# A nanobody against a cupin domain from Rhodospirillaceae

Picture a phenylalanine on a β-strand, with an arginine and a glutamate for neighbours and a set of loops nearby. That ring was the landmark of our site on the target, a cupin type-2 domain-containing protein from a Rhodospirillaceae bacterium.

Here is the target: MTHALAHTYDVSEREMIVETRDVRVHTLLLTAGQTIPWHKHSNVDDTFLCMTGKMTIRTDSEDAEISLKPGERYTAPAGVGHFVEPATDEGTKFLLIQAVGQHDYIPLDDPA

And here is the starting nanobody: EVQLVESGGGLVQAGGSLRLSCVASGIISNSNILAWYRQPPGNERDWVATIYGRRTRYADSVKGRFTVSRDNAKNTLYLQMNSLEPEDTATYYCWDQKRQIWGQGTLVTVSS

Modelled complex:
């Protein structure tokens, strides 16, 4: 099955490094104006590793806000809604590991 | 097929205000990531502001002076620009991240 994620938003760069039925590893670049909208996954965790710039991840568990500098990482567990944006005008490039399990993409409405 | 049309640009004295509008020919909703960019004469486009749902983000150079907003019933994105400076002189573009479309732009000239 094709990857459903790519069609709900667009990013400046995406490079798939590993793709199997259970594991996806890729890098993404968000320029300053771009975001990854609210979504969740049924079976996989999303691990973000910041490579350049600074990124903000928001989650719907306790409305947490996580900031990552280069070299820092955060894992959004399966079932937890999350939202990603650059923290500064510089934008951000990050590694995203989606594992282990069958991948899906469940868009969520923006919280009120 | 969806088009964005900016309006409201013009000549204004430093310290003045303008409100820009961007009307979409298709439906926009809280799930759309919409942004304003600007292109100063002879330069590249710079990010100005983004709105997604109720969240807004601004470039450091415009924080506190510019406000982005949206009226989904009118399929319209707004940029309220206050305390304008000559450095704000640019063609202003609206942008829809999901659709990857730009408007044609509206020129703002700020005289000293």
């Amino acid at each position: 099955m094709t990857h459903a994620l790519a069609h709900t938003y667009d990013v400046s760069e995406r490079e798939m490094i590993v793709e199997t039925r259970d594991v996806r590893v890729h890098t993404l670049l968000l320029t300053a104006g771009q975001t990854i909208p609210w979504h969740k996954h049924s079976n996989v965790d999303d691990t973000f590793l910041c490579m350049t710039g600074k990124m903000t991840i928001r989650t719907d568990s306790e409305d947490a806000e996580i900031s990552l500098k280069p070299g820092e990482r955060y894992t959004a567990p399966a079932g937890v809604g999350h939202f990603v944006e650059p923290a500064t005008d510089e934008g951000t490039k990050f590694l995203l590991i989606q594992a282990v399990g069958q991948h899906d993409y469940i868009p969520l409405d923006d919280p009120a | 097929e969806v088009q964005l049309v900016e309006s409201g640009g013009g000549l204004v004295q430093a310290g003045g205000s303008l409100r820009l509008s961007c009307v979409a020919s298709g439906i926009i909703s809280n799930s759309n990531i919409l942004a304003w960019y600007r292109q100063p004469p002879g330069n590249e486009r710079d990010w100005v502001a983004t709105i997604y749902g109720r969240r807004t983000r601004y470039a450091d150079s415009v924080k506190g002076r510019f406000t982005v907003s949206r009226d989904n019933a009118k399929n319209t994105l707004y940029l309220q620009m206050n305390s304008l400076e000559p450095e704000d002189t640019a063609t202003y573009y609206c942008w829809d991240q999901k659709r990857q479309i730009w408007g044609q732009g509206t020129l703002v000239t700020v005289s000293s």

Residues were numbered sequentially along each chain, without an antibody numbering scheme. Nothing was measured: the structures were computed, and each mutation's effect was inferred from the modelled interface.

At the outset, the binder's CDR2 lay by that phenylalanine, the target's F83, and its neighbours R58 and E85. All three CDRs and part of the framework met the target loop running from A32 to P37, and CDR2 also reached the target's C-terminal tail. Each variant carried one mutation and was compared with the incumbent, the best design up to that point.

## The loop around the target's G33

We began in CDR3 with Q97H, which the prediction suggested might make the binder less potent than the incumbent. The binder's Q97 had hydrogen-bonded to the backbone of the target's D10 and T35 while resting against Q34. Histidine gave no reliable pose, perhaps because a rigid ring could not bridge those stretches of backbone as a flexible amide had.

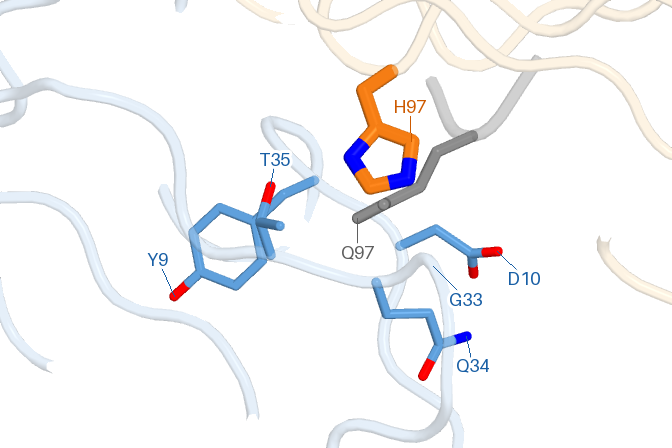
Q97H beside the target's D10, Q34 and T35, with the old side chain in gray, the new one in orange and target residues in blue. Throughout, dashed lines are the polar contacts of just the one model drawn; the discussion ignores those that don't recur across predictions.

With Q97N applied, binding was presumably reduced, and again the model could not place the binder with confidence. Asparagine kept the amide but was one carbon shorter. Taken with histidine, this suggested that the position needed glutamine's reach as well as its polarity. Q97 stayed.

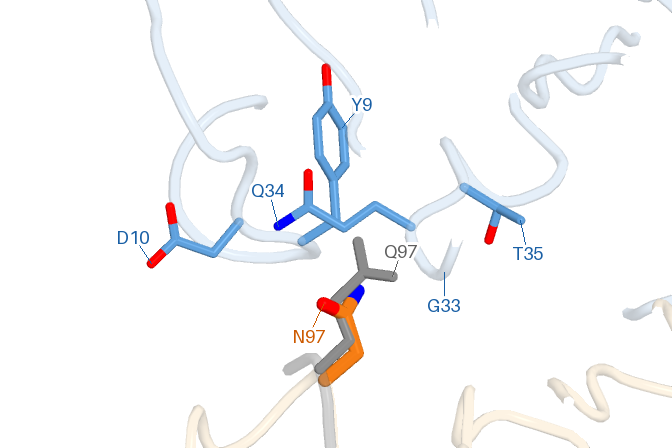
Q97N laid onto the earlier design's pose, near the target's D10, Q34 and T35.

In CDR2, the T50S variant showed poorer predicted binding. The binder's T50 had made a hydrogen bond to the backbone of the target's G33. Serine still offered a hydroxyl, yet no dependable pose emerged, so threonine's methyl may have helped hold that hydroxyl in position.

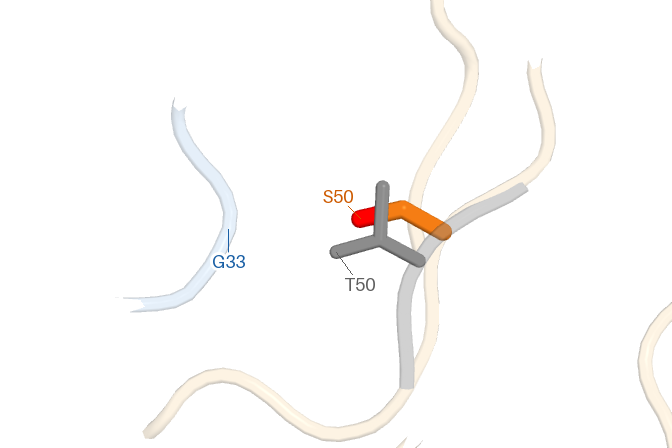
T50S next to the target's G33.

## CDR1 and the target's tail

The S31R variant's modelled grip on the target was tighter than before. The binder's S31 had made no lasting contact, whereas arginine lay against the target's P107 and formed a salt bridge with D109. A long, positive side chain plausibly suited this acidic tail. Elsewhere, the binder's Y52 gained packing against the target's T35, and its R57 gained a hydrogen bond to the same residue. S31R became the incumbent.

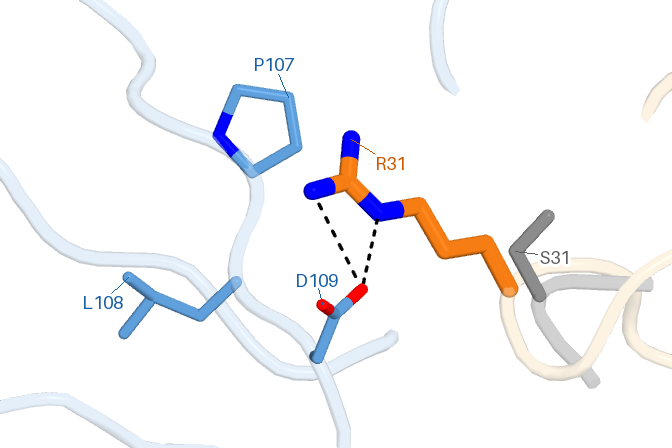
S31R with the target's P107, L108 and D109.

## CDR2 from the strands to the tail

As a variant of that incumbent, R55D was predicted to be a far weaker binder. The binder's R55 had lain against the target's R58 and F83 and formed a salt bridge with E85, despite the nearby positive charge of R58. Aspartate yielded no trustworthy pose. It probably gave up the packing and brought a negative charge toward E85.

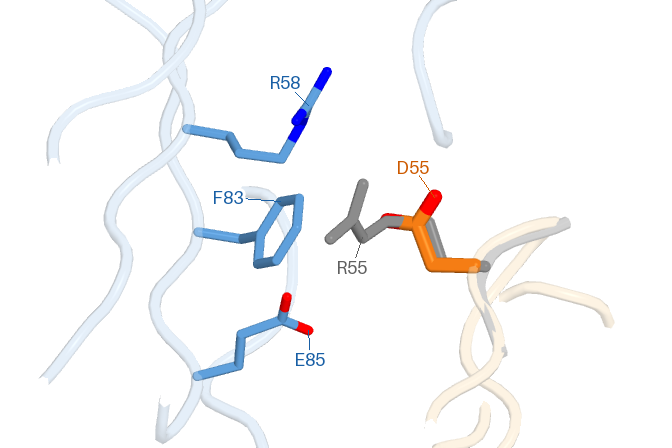
R55D laid onto the earlier design's pose, by the target's R58, F83 and E85.

R55L, according to the model, might leave the binder much less potent. Leucine removed the like-charge pairing with the target's R58 and could in principle have packed against F83, but it could not pair with E85. The pose was again uncertain, suggesting that a greasy side chain alone was not enough. R55 was retained.

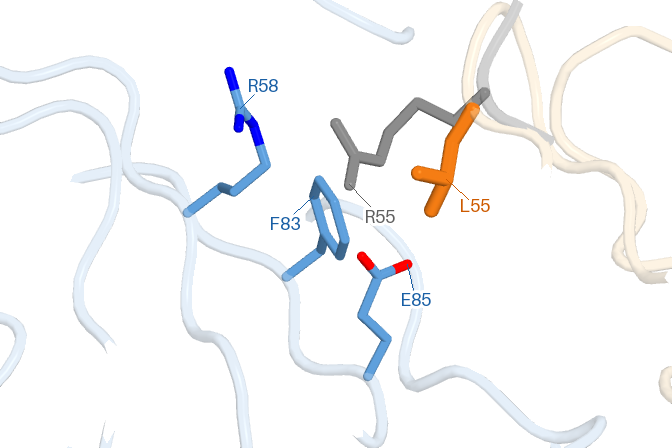
R55L laid onto the earlier design's pose, with the target's R58, F83 and E85.

With Y52A applied, predicted binding was greatly enhanced. The binder's tyrosine had touched the target's T35, P37 and W38 and hydrogen-bonded to the W38 backbone. Alanine kept only the T35 contact and picked up F83, while the binder's R54 now packed against the target's D110.

How could losing a hydrogen bond help? One reading was that the bulky ring had held CDR2 off the surface, and that a methyl let the loop settle. Y52A joined S31R in the incumbent.

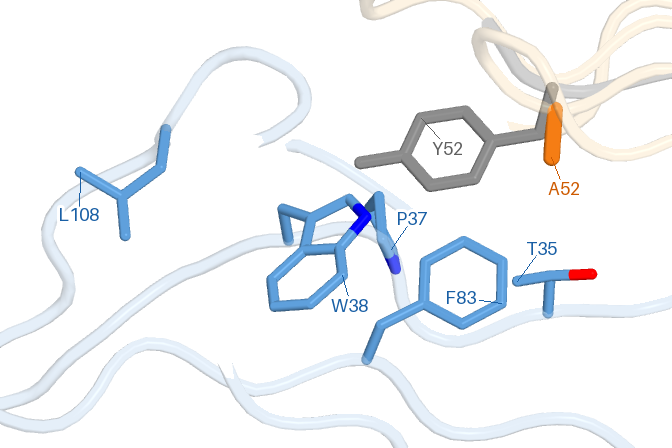
Y52A among the target's T35, P37, W38 and F83.

On this new background, the T50S variant showed far poorer computed binding. Threonine's hydrogen bond to the backbone of the target's G33 had still been in place, and serine again left the pose unresolved. Making room two residues away had apparently not made the methyl dispensable.

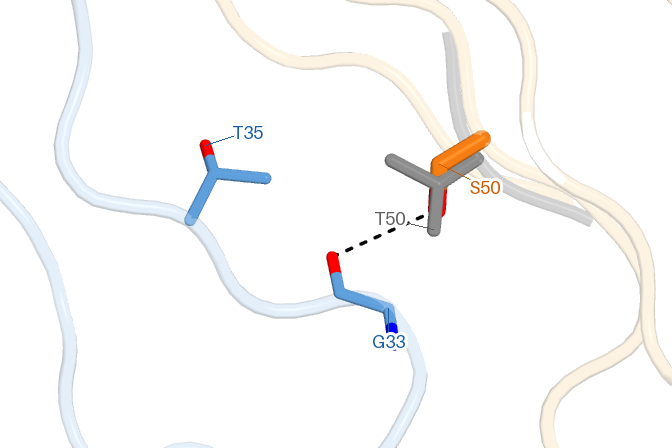
T50S near the target's G33 and T35.

The R54A variant's predicted grip was about as tight as before. The binder's R54 had packed against the target's D110 and hydrogen-bonded to the backbone of P111, and alanine did neither. The hydrogen bond from the binder's own backbone to D110 survived, however, so the side chain probably contributed little. With no clear gain, the incumbent kept R54.

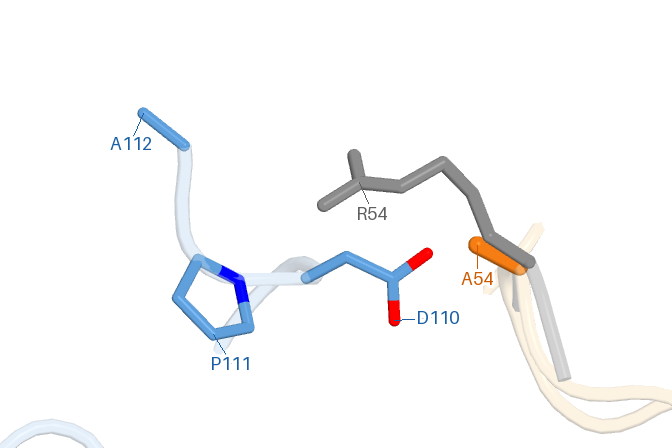
R54A alongside the target's D110, P111 and A112.

## Along CDR1

As a variant of the incumbent, I33V was a stronger binder in the prediction. The binder's isoleucine had rested on the target's T35 and P37, and valine did the same, so the contacts did not explain the gain. A slightly smaller branched side chain may simply have fitted more comfortably. I33V was carried forward with S31R and Y52A.

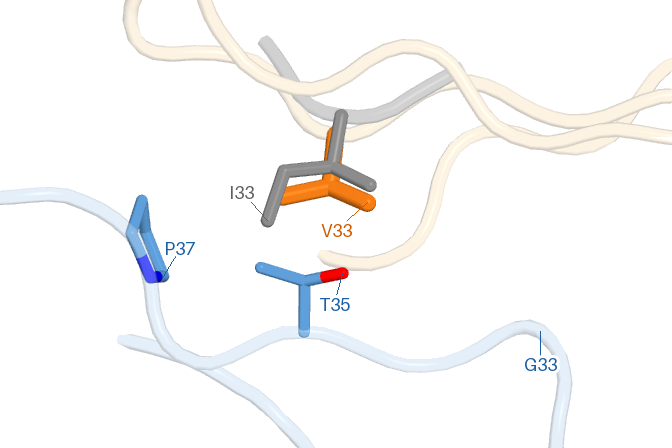
I33V by the target's G33, T35 and P37.

I28L was expected to leave the binder about as potent as the incumbent. Neither isoleucine nor leucine kept up a contact with the target from this CDR1 position, which likely explained the indifference. I28 remained.

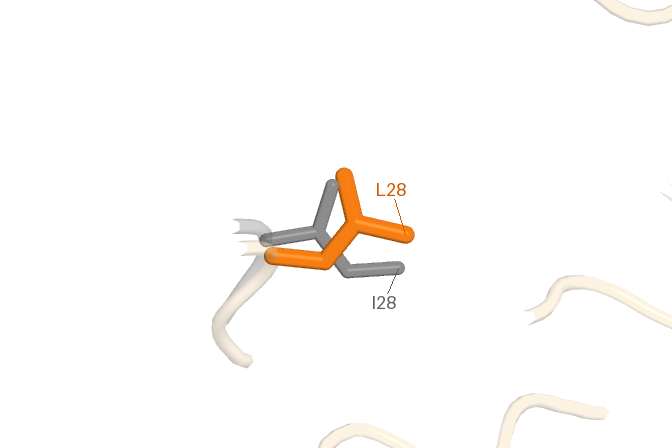
I28L on the binder, with no target residue close enough to be drawn.

With R31L applied, binding was presumably reduced. In the incumbent, the binder's R31 lay against the target's P107 and L108 and formed the salt bridge with D109. Leucine held on to P107 alone, suggesting that hydrophobic contact with the proline could not replace the fuller engagement of the tail.

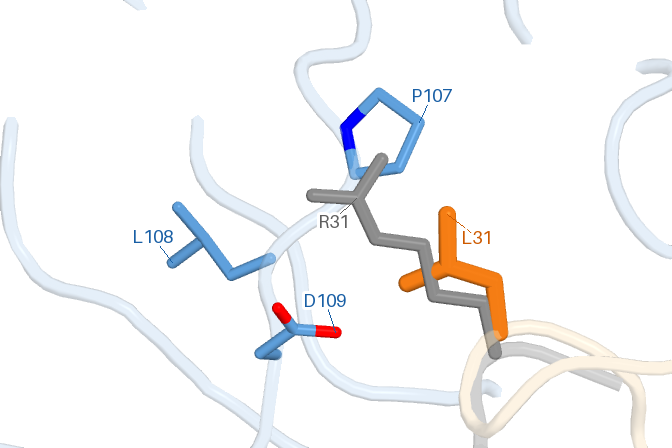
R31L facing the target's P107, L108 and D109.

The R31H variant showed essentially unchanged predicted binding. Histidine touched the target's P107 and, in place of the salt bridge, hydrogen-bonded to D109 and to the backbone of L108. The binder's R55 also gained packing against the target's E85. A salt bridge at position 31 thus seemed optional, provided a polar group reached the tail. The incumbent kept its arginine.

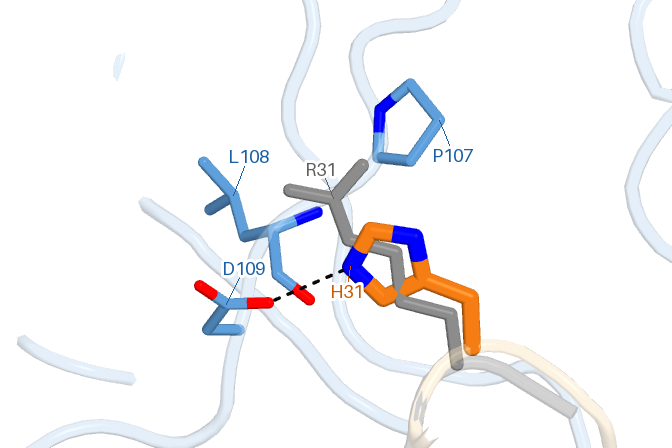
R31H with the target's P107, L108 and D109.

The R31S variant's computed grip was looser than before. Restoring the original serine lost the contacts with the target's P107, L108 and D109 and left only a faint touch on P37. Serine was polar but evidently too short, in keeping with the other residues tried here.

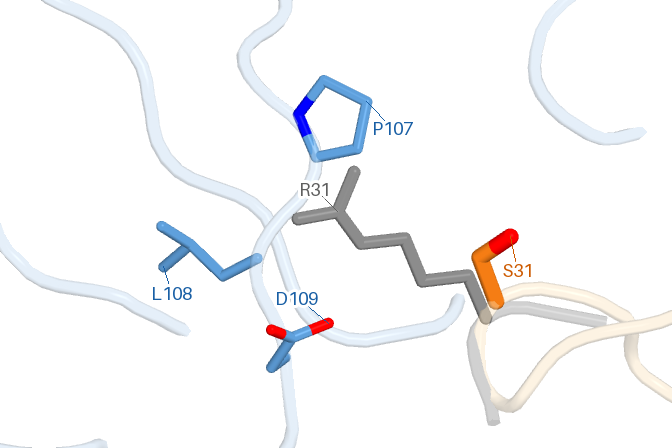
R31S in view of the target's P107, L108 and D109.

Next door, N30I was predicted to be a weaker binder than the incumbent. The binder's asparagine had only grazed the target's D110, and isoleucine only grazed D109. Such faint contacts explained little, although a hydrophobic group may have been ill suited to these acidic surroundings. N30 stayed.

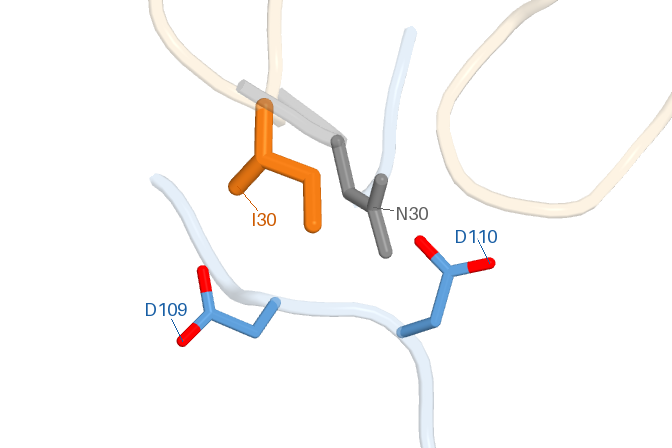
N30I near the target's D109 and D110.

## CDR2 at the target's E85 and G33

R55K, the model indicated, might render the binder far less potent. Lysine kept the salt bridge with the target's E85, packed against E85 and R58, and still sat near the like charge of R58. But the contact with F83 disappeared, and the binder's R31 lost its packing on the target's L108. Together with aspartate and leucine, this suggested that the site wanted arginine's combination of charge, length and a flat guanidinium group.

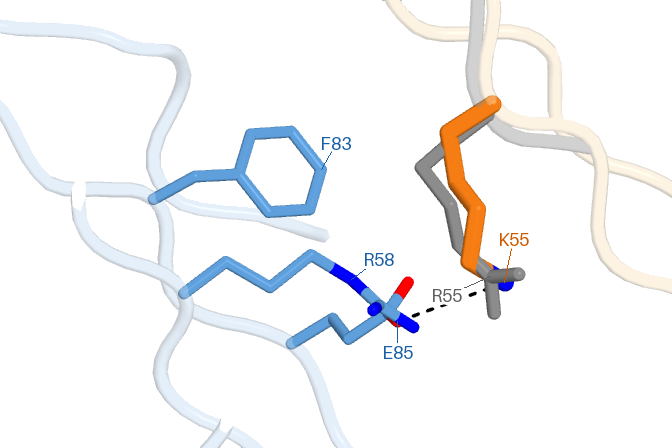
R55K among the target's R58, F83 and E85.

With T50S applied to the incumbent, now carrying V33, predicted binding was sharply reduced. The binder's T50 had both hydrogen-bonded to the target's G33 and packed against it, and serine once more produced no confident placement. Glycine leaves its backbone exposed, and threonine probably fitted that spot in a way the smaller serine could not.

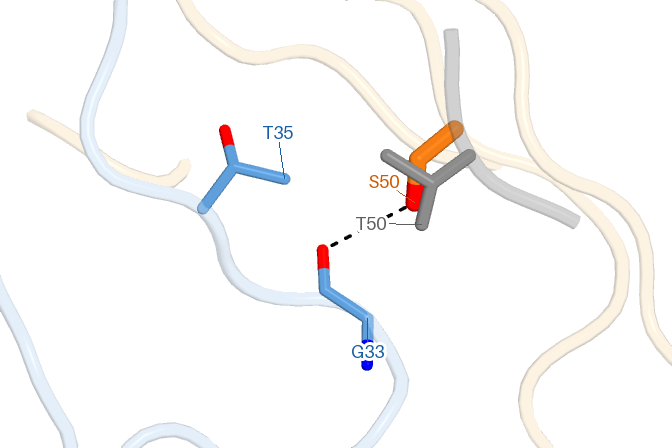
T50S beside the target's G33 and T35.

## The whole interface

The best design overall carried S31R, I33V and Y52A. It had a confidently modelled interface and was predicted to bind far better than the starting nanobody.

Its sequence was: EVQLVESGGGLVQAGGSLRLSCVASGIISNRNVLAWYRQPPGNERDWVATIAGRRTRYADSVKGRFTVSRDNAKNTLYLQMNSLEPEDTATYYCWDQKRQIWGQGTLVTVSS

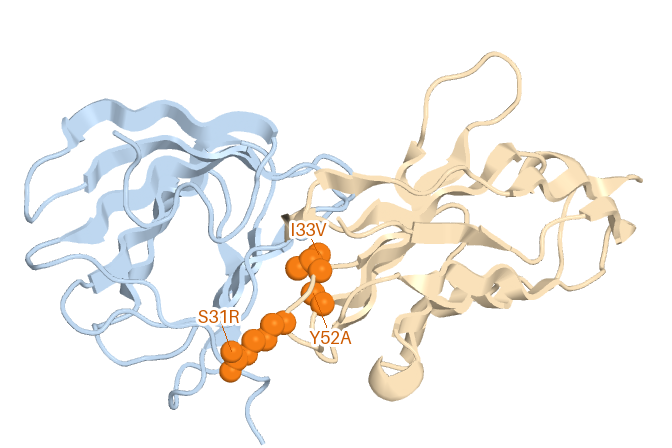
The whole final complex, with the target in pale blue, the binder in pale orange and the side chains that differ from the start as orange spheres.

So what did this target want? The predictions favored threonine at binder position 50, against the target's G33, and glutamine at 97, bridging the backbone of the target's D10 and T35. They favored arginine at 55, lying against the target's F83 and R58 and paired with E85. At 31 they favored a polar side chain able to reach the target's D109, with arginine and histidine about equal.

Near the target's T35, smaller hydrophobic side chains were preferred: alanine over tyrosine at binder position 52, and valine over isoleucine at 33. Positions 28 and 54 tolerated the one substitution each received. The binder's W47, R57, D60, W95 and Q100 also touched the target, but were never varied.

The predictions argued against aspartate or leucine at 55, leucine or serine at 31, isoleucine at 30 and histidine at 97. Above all, they warned against assuming that a similar side chain would do: serine for threonine at 50, asparagine for glutamine at 97 and lysine for arginine at 55 all weakened the modelled binding.